Scientist: The target is the 14 kDa phosphohistidine phosphatase. Where does our 80-residue minibinder sit on it?

Colleague: Against a helix and neighbouring loops, using its own second and third helices. Every structure and binding outcome here is predicted, not measured.

Scientist: The target sequence is MLSVVGRPLNSLRVSGALTKATVAMADALAKIPDVEIDPEGTFKYILVRVKVKDGDVHKDIVRGTKSAEYHNHIFEKVNPAMEALGMECKCLGGGKIEHNSQEKKLRVFGESTAFGKADHSVSVEKLKTAFSNYEITWSDDKK

The starting binder is MELYEGLSPEEREVLFLKMVDLLETLVKRAFGGPPGKSRKYQIFEIYFDAMRRAAREGDPERFFAVREELIHYYEEKKAQ

A model of the two together, with the target as the first chain:
């Protein structure tokens, strides 16, 4: 390829071996799914910032499952998986998701006692990219 | 007895932060080790940070709710 993004790599203000490592890690980050949630029910979720170790590239991801008794159980699974990919994680908060697959509805609400309340508007924007034909709402209520 | 109810906001914050320091010491003793890149404290550190935030924000209800989750997590890890 004459250019990865249609420009010489030098015009991206990065060069040499460091340029290749940075691009590879950004590509690895992009391959991490933005959303992984249970297909049905009401369950705990967390919003996690995943960052390339020793870099500035990051994104936020949504993870939720009814198998988690506490929000920390979700992070305990996500964090080692991300670290194995060379990423660092920070939980930005949690809440709950109500997933009604029959009506194509998602409701995002509540908070985590330990992690605090996620910015649900960010979580909803992520959910919209994965569930494009859904009605998706959020509230700051605990119910 | 909830002695903190008679304390000023500043005195209550100091008391709660000291309680977190004690809990951190106990957890380090139980799960601490010599490795320089230990990941075993990351969940515990989240709980300590949350308790410190609740203490600084003057929110005893959240402080003790976080402590209960920390205690549950501690017991869960001790049993493994």
């Amino acid at each position: 390829m004459l250019s990865v993004v249609g420009r010489p790599l030098n015009s991206l203000r990065v060069s040499g071996a460091l340029t290749k490592a940075t691009v590879a890690m950004a590509d690895a980050l992009a391959k991490i799914p933005d959303v992984e949630i249970d297909p049905e029910g009401t369950f705990k979720y967390i919003l996690v910032r995943v960052k390339v170790k020793d870099g500035d590239v990051h994104k936020d991801i949504v993870r939720g499952t009814k198998s988690a008794e506490y929000h920390n159980h979700i992070f305990e699974k996500v964090n080692p998986a991300m670290e194995a990919l060379g990423m660092e994680c920070k939980c930005l908060g949690g809440g709950k998701i109500e997933h009604n697959s029959q009506e194509k509805k998602l409701r995002v609400f509540g908070e985590s006692t330990a992690f605090g309340k996620a910015d649900h508007s960010v979580s909803v924007e992520k959910l919209k990219t994965a569930f494009s034909n859904y009605e998706i709402t959020w509230s700051d209520d605990k119910k | 007895m909830e002695l903190y109810e008679g304390l000023s906001p500043e005195e209550r914050e100091v008391l709660f932060l000291k309680m977190v320091d004690l809990l951190e010491t106990l957890v380090k003793r139980a799960f601490g080790g010599p490795p320089g890149k230990s990941r075993k404290y990351q969940i515990f550190e989240i709980y300590f940070d949350a308790m410190r935030r609740a203490a600084r924000e003057g929110d005893p209800e959240r402080f003790f709710a976080v402590r209960e989750e920390l205690i549950h997590y501690y017991e869960e890890k001790k049993a493994q």

Each trial mutates the parent, the best binder so far. At the start, binder Gln42 hydrogen-bonds to target Asn79, and Ile43 rests against target Asn72, Phe75 and Glu76. Is Q42K with I43V harmful or helpful?

Colleague: Helpful, by prediction, so this becomes the parent. Lys42 keeps the hydrogen bond and adds packing on target Phe75, a salt bridge to Glu83 and a bond to the Cys89 backbone. Val43 keeps only Phe75. Lysine's reach and charge may help, though the mutations come together.

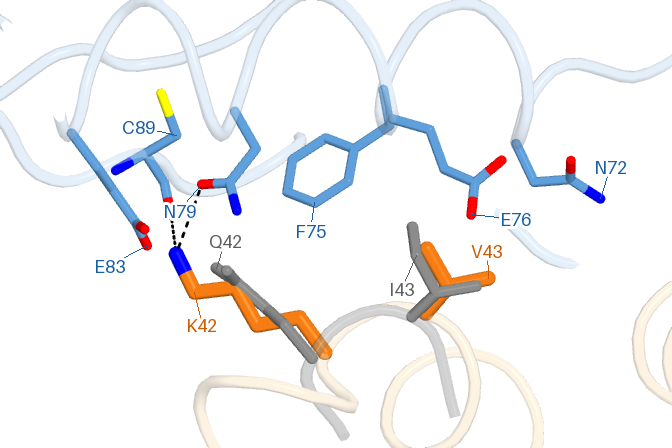
Q42K and I43V near target Phe75, Asn79 and Glu83, with old side chains gray, new ones orange and target residues blue. Dashes in these pictures mark polar contacts in a single prediction; the text goes by what most predictions agree on, which may be fewer bonds.

Scientist: Binder Tyr47 packs on target Asn72 and Ala114, hydrogen-bonding to the former. How would binding shift with Y47H plus K42Q, which replaces that lysine?

Colleague: It would likely weaken. His47 preserves tyrosine's contacts, but Gln42 lacks the Glu83 salt bridge. Either the lost charge or the smaller ring could be responsible.

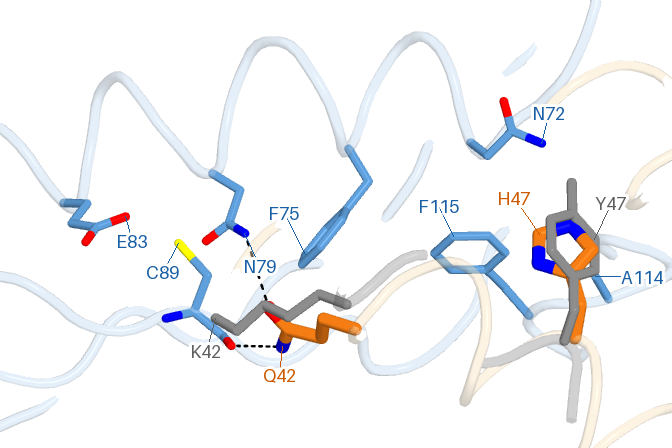
K42Q and Y47H with target Asn72, Glu83 and Ala114.

Scientist: Binder Val43 touches target Phe75, while Ala65 grazes target Thr113. Would V43K with A65I make the binder better?

Colleague: Probably not; it looks far worse. No reliable pose emerges. Both side chains grow, so crowding is plausible at either position.

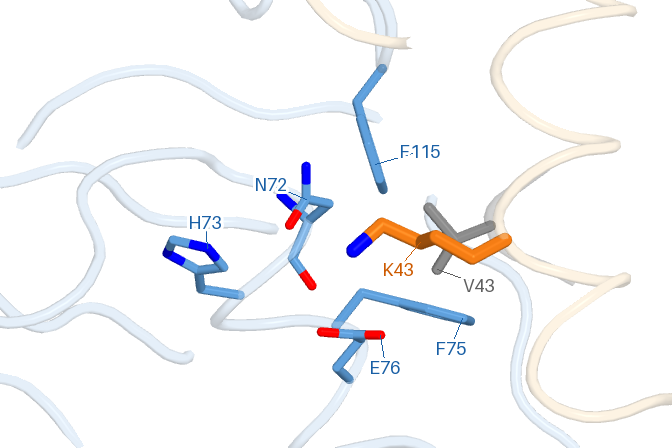
V43K laid onto the parent's pose, near target Asn72, Phe75 and Glu76.

Scientist: Binder Lys42 still contacts target Phe75, Asn79, Glu83 and Cys89. Does K42M raise, lower or preserve binding?

Colleague: It lowers predicted binding sharply. Methionine only brushes Phe75, Asn79 and Glu83. It has similar length but no charged amino group, which suggests that reach alone is insufficient.

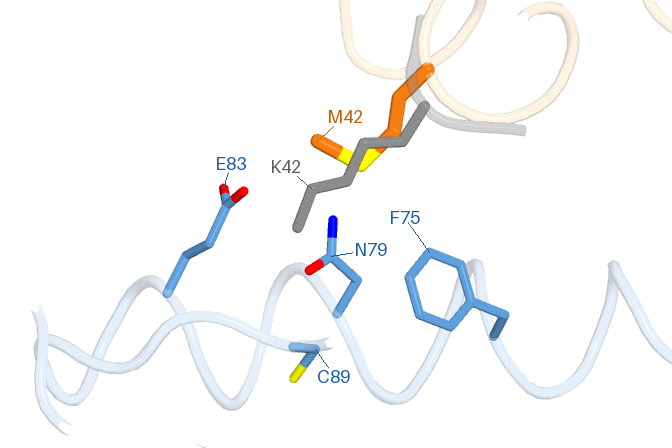
K42M with target Phe75, Asn79, Glu83 and Cys89.

Scientist: Binder His72 packs on target Tyr70. Binder Glu76 hydrogen-bonds to target His73, close to the target's own Glu76. Is the H72F, E76Q variant going to bind worse?

Colleague: Yes, far worse in the prediction, with no dependable placement. Removing a charge repulsion might sound useful, but histidine's polar ring or glutamate's carboxylate may matter more.

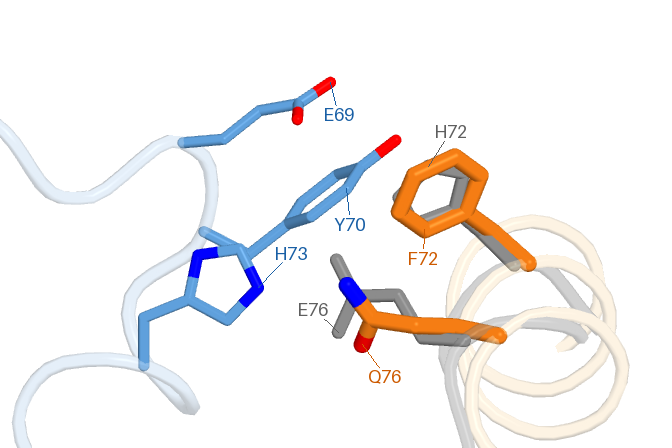
H72F and E76Q near target Glu69, Tyr70 and His73.

Scientist: Is K42H, replacing the binder lysine that bridges to target Glu83, harmful or helpful?

Colleague: Predicted to be very harmful. His42 makes only glancing contact with target Asn79. Shorter and mostly neutral, it presumably cannot substitute for lysine's long, charged arm.

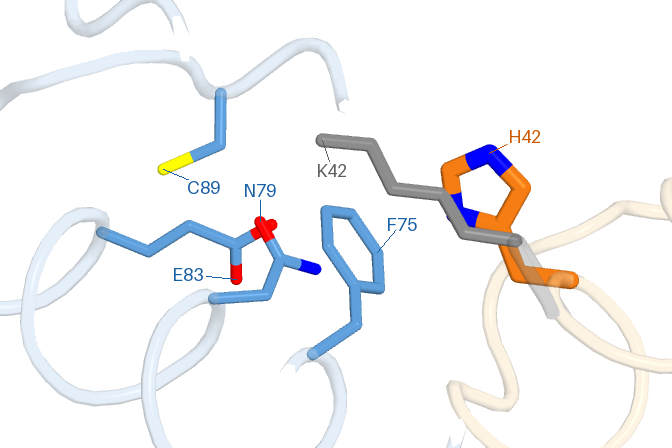
K42H with target Phe75, Asn79, Glu83 and Cys89.

Scientist: How would binding shift with V43T, where the binder's valine leans on target Phe75?

Colleague: It would probably strengthen, and this is the new parent. Thr43's backbone hydrogen-bonds to target Asn72. Binder Ile46 gains target Ala114, binder His72 bonds to target Tyr70, and binder Tyr73 packs on target His73. Yet Lys42 loses its Glu83 bridge and Asn79 bond. I infer a subtle reseating of the binder, rather than a direct hydroxyl contact.

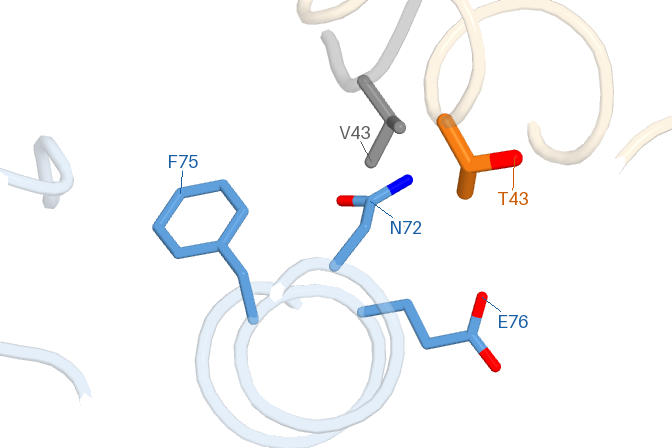
V43T with target Asn72, Phe75 and Glu76.

Scientist: Binder Ala65 skims target Thr113, and Val66 packs against it. Would A65N with V66Y improve things?

Colleague: Probably not; it looks much worse. The binder finds no convincing pose. The larger side chains may not fit against that loop, though their effects cannot be separated here.

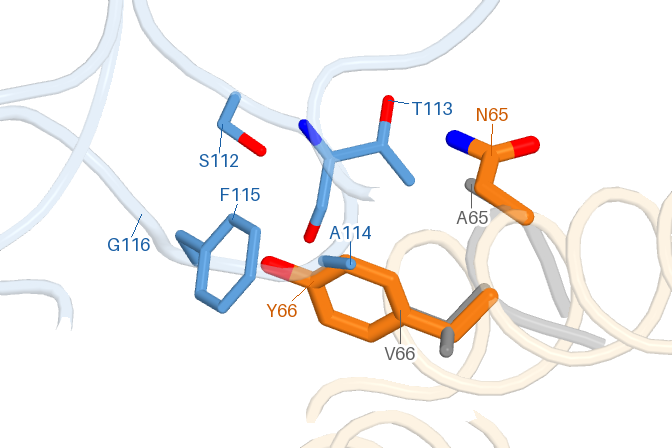
V66Y and A65N laid onto the parent's pose, beside target Ser112 through Gly116.

Scientist: Binder Arg62 forms a salt bridge with target Glu111 and bonds to the Ser112 and Thr113 backbone. Binder Glu69 lies against target Tyr70. What do R62Q and E69Y do to binding?

Colleague: They lower it greatly, by prediction, leaving the pose uncertain. Glutamine lacks arginine's charge and reach toward the loop, and tyrosine could crowd Tyr70. Either might explain it.

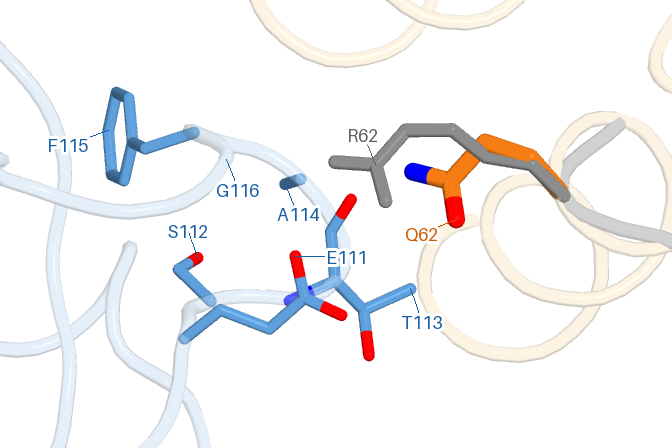
R62Q laid onto the parent's pose, beside target Glu111 through Gly116.

Scientist: Binder Arg39 just reaches target Pro80 and Glu83. Binder Tyr73 packs on target His73 and Glu76, hydrogen-bonding to the latter. Will R39E with Y73Q bind worse?

Colleague: Yes, it is expected to be far worse. Glu39 puts negative charge near target Glu83, while Gln73 only grazes the target. Repulsion and lost aromatic packing could both contribute.

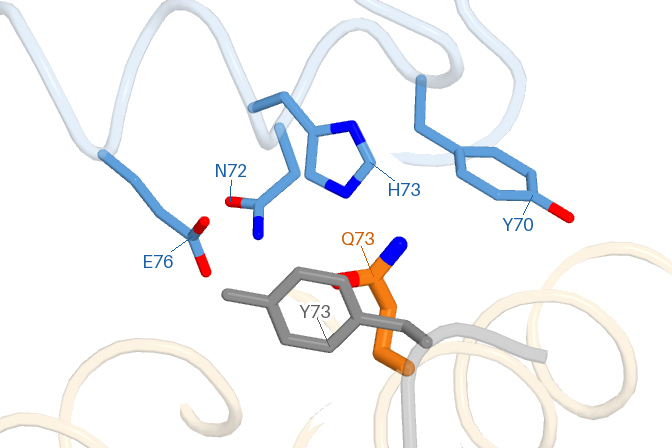
Y73Q with target Tyr70, Asn72, His73 and Glu76.

Scientist: Is A65N alone harmful or helpful, given the binder alanine's faint contact with target Thr113?

Colleague: Harmful, as modelled. Asparagine makes the same marginal contact, so contacts don't explain it. Alanine's small size or stronger preference for helices might.

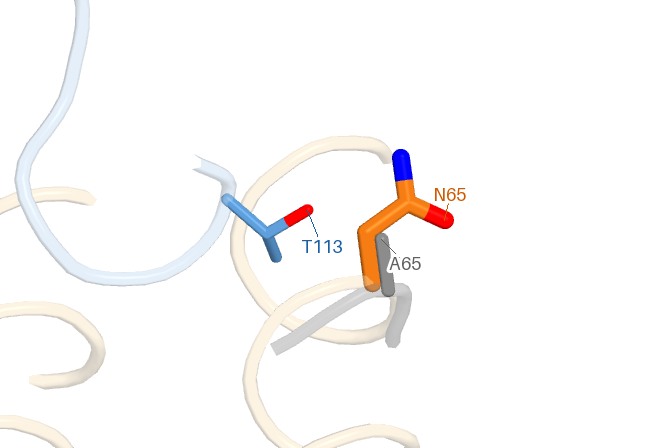
A65N beside target Thr113.

Scientist: Glu13, in the binder's first helix, has no lasting target contact. How would binding shift with E13K?

Colleague: It would probably not shift, and the parent stays. Lysine also stays clear of the target, presumably why the charge reversal is tolerated.

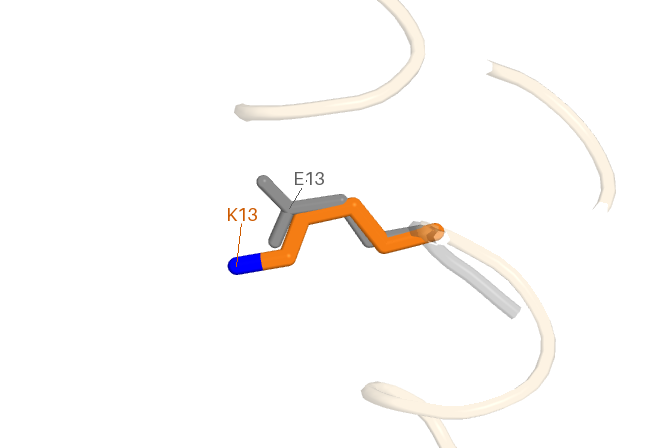
E13K, with no target residue close enough to draw.

Scientist: Would Y73H make the binder better, swapping the ring that sits on target His73 and Glu76?

Colleague: Probably not; it looks worse. The new histidine scarcely meets target Asn72 and Glu76, and binder Thr43 and His72 lose their hydrogen bonds. Tyrosine's longer ring and hydroxyl seem to hold this region together.

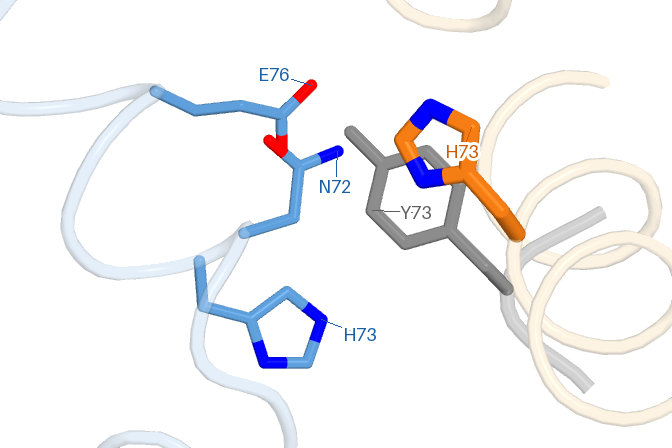
Y73H with target Asn72, His73 and Glu76.

Scientist: Binder Lys77 forms a salt bridge with target Glu76, and Ala65 remains at the edge of target Thr113. Does A65S with K77E raise, lower or preserve binding?

Colleague: It lowers predicted binding. Ser65 still hardly touches, while Glu77 faces a like charge, the likelier culprit. Binder Lys42 regains its bridge to target Glu83, but that does not compensate.

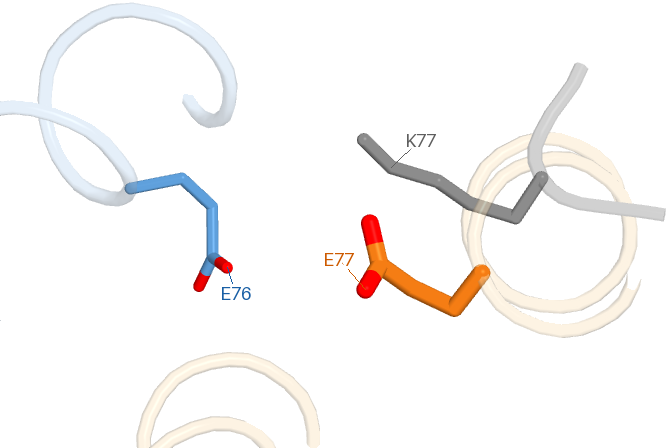
K77E beside target Glu76.

Scientist: Binder Ile46 packs on target Ala114 and Phe115. Binder Glu76 packs on and bonds to target His73, near the acidic target Glu69 and Glu76. Is I46K with E76D going to bind worse?

Colleague: Yes, much worse, the prediction says, with no trustworthy pose. Lysine would bring charge into a nonpolar patch, and the shorter aspartate may miss His73.

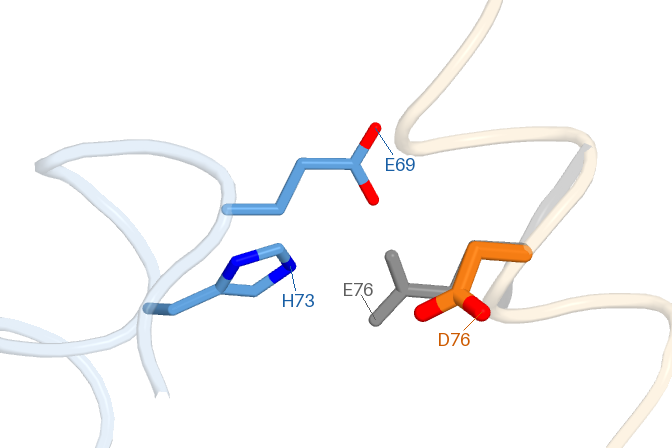
E76D laid onto the parent's pose, near target Glu69 and His73.

Scientist: Binder Ser38 has no consistent target contact. Is S38R harmful or helpful together with I46V, which trims the isoleucine on target Ala114 and Phe115?

Colleague: The pair is predicted to help and becomes the parent. Val46 retains both contacts and adds target Asn72, while Arg38 makes no stable contact. A snugger valine fit is plausible, though arginine could contribute indirectly.

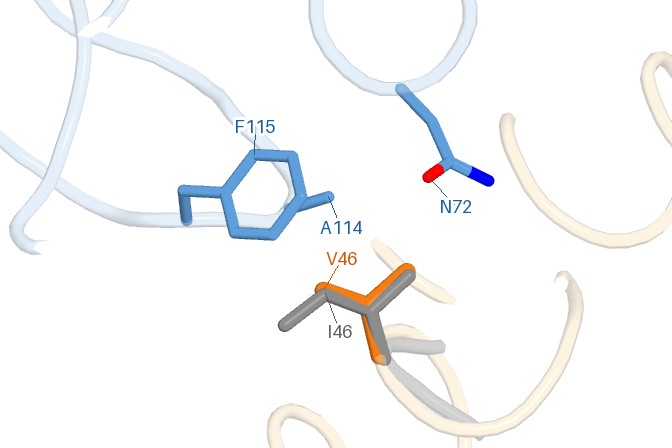
I46V with target Asn72, Ala114 and Phe115.

Scientist: Neither binder Arg12 nor Glu45 touches the target steadily. How would binding shift with R12Q and E45D?

Colleague: It would likely weaken a great deal. Neither replacement engages the target, so the contacts offer no explanation. Aspartate's poor helix preference might unsettle the binder, but that is speculation.

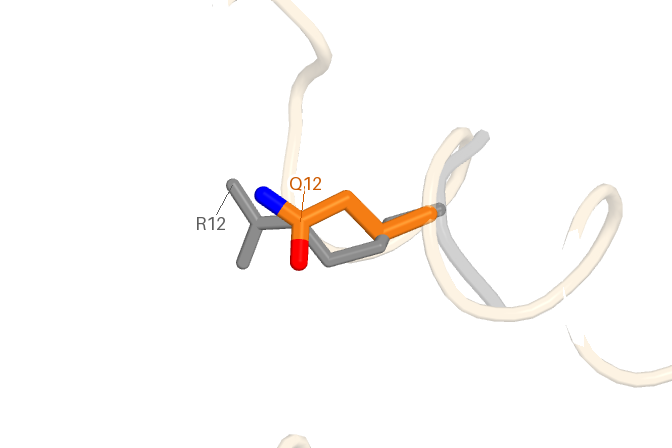
R12Q, with no target residue close enough to draw.

Scientist: Binder His72 packs on and hydrogen-bonds to target Tyr70, and Lys77 pairs with target Glu76. Would H72M with K77N be an improvement?

Colleague: Probably not; it looks far worse. Met72 keeps the packing without the hydrogen bond, and Asn77 loses the salt bridge. Packing alone appears insufficient, though I cannot apportion the loss.

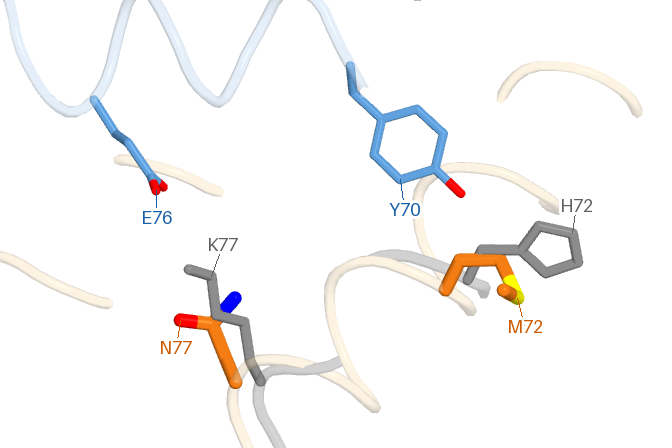
H72M and K77N with target Tyr70 and Glu76.

Scientist: Binder Glu2 lies in a loop without regular target contact, and Thr43's backbone bonds to target Asn72. Does E2S with T43I raise, lower or preserve binding?

Colleague: It roughly preserves predicted binding, so the parent stands. Ser2 remains uninvolved, and Ile43 keeps the backbone bond, suggesting that threonine's hydroxyl is dispensable in this parent.

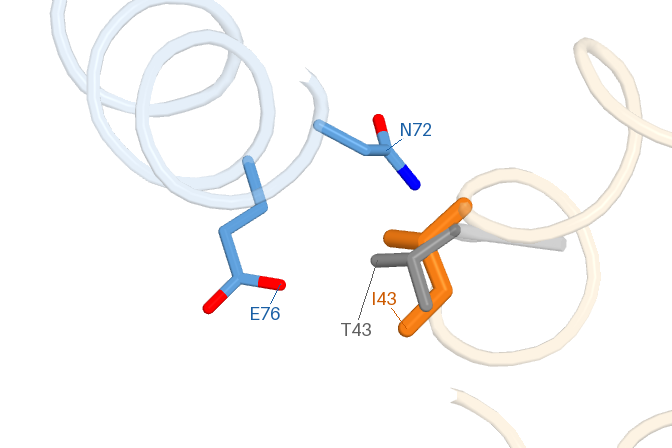
T43I with target Asn72 and Glu76.

Scientist: Which design is best overall?

Colleague: The one carrying S38R, Q42K, I43T and I46V. It is predicted to be far better than the start, with a confidently modelled interface.

Its sequence is MELYEGLSPEEREVLFLKMVDLLETLVKRAFGGPPGKRRKYKTFEVYFDAMRRAAREGDPERFFAVREELIHYYEEKKAQ

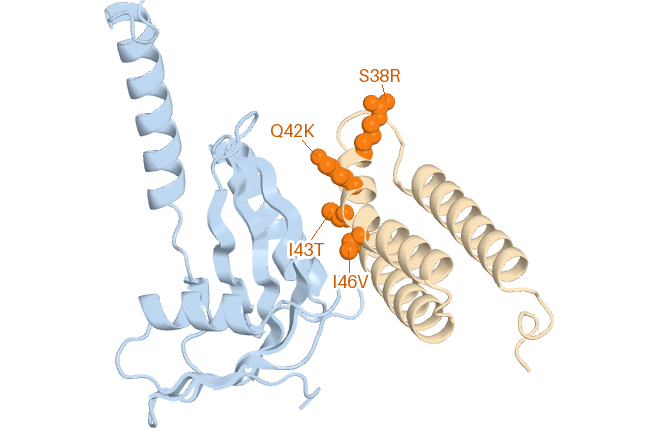
The final complex, with the target pale blue, the binder pale orange and side chains that differ from the start as orange spheres.

Scientist: What does this target want from a binder?

Colleague: On the binder's second helix, the predictions favor compact nonpolar residues, Val46 and Ala50, against target Ala114, with Val46 also reaching Phe115. Binder Tyr47 covers target Asn72 and Ala114, and position 43 bonds to Asn72 through its backbone, accepting threonine or isoleucine. Lysine is preferred at binder position 42, although its early contacts do not persist.

On the third helix, they favor Arg62 bonding to the target's Thr113 and Ala114 backbone, alanine at 65, and Val66 packing on Thr113. Binder Glu69 and His72 meet target Tyr70, the histidine supplying a hydrogen bond. Binder Glu76 bonds to target His73, while binder Tyr73 and Lys77 hold target Glu76 with a hydroxyl and a positive charge.

The predictions disfavor shortening Tyr73 or enlarging Ala65. On the weaker evidence of paired mutations, they also argue against lysine at binder positions 43 or 46, bulk at 66, nonpolar replacements for His72, and acids at 39 or 77, facing the target's glutamates.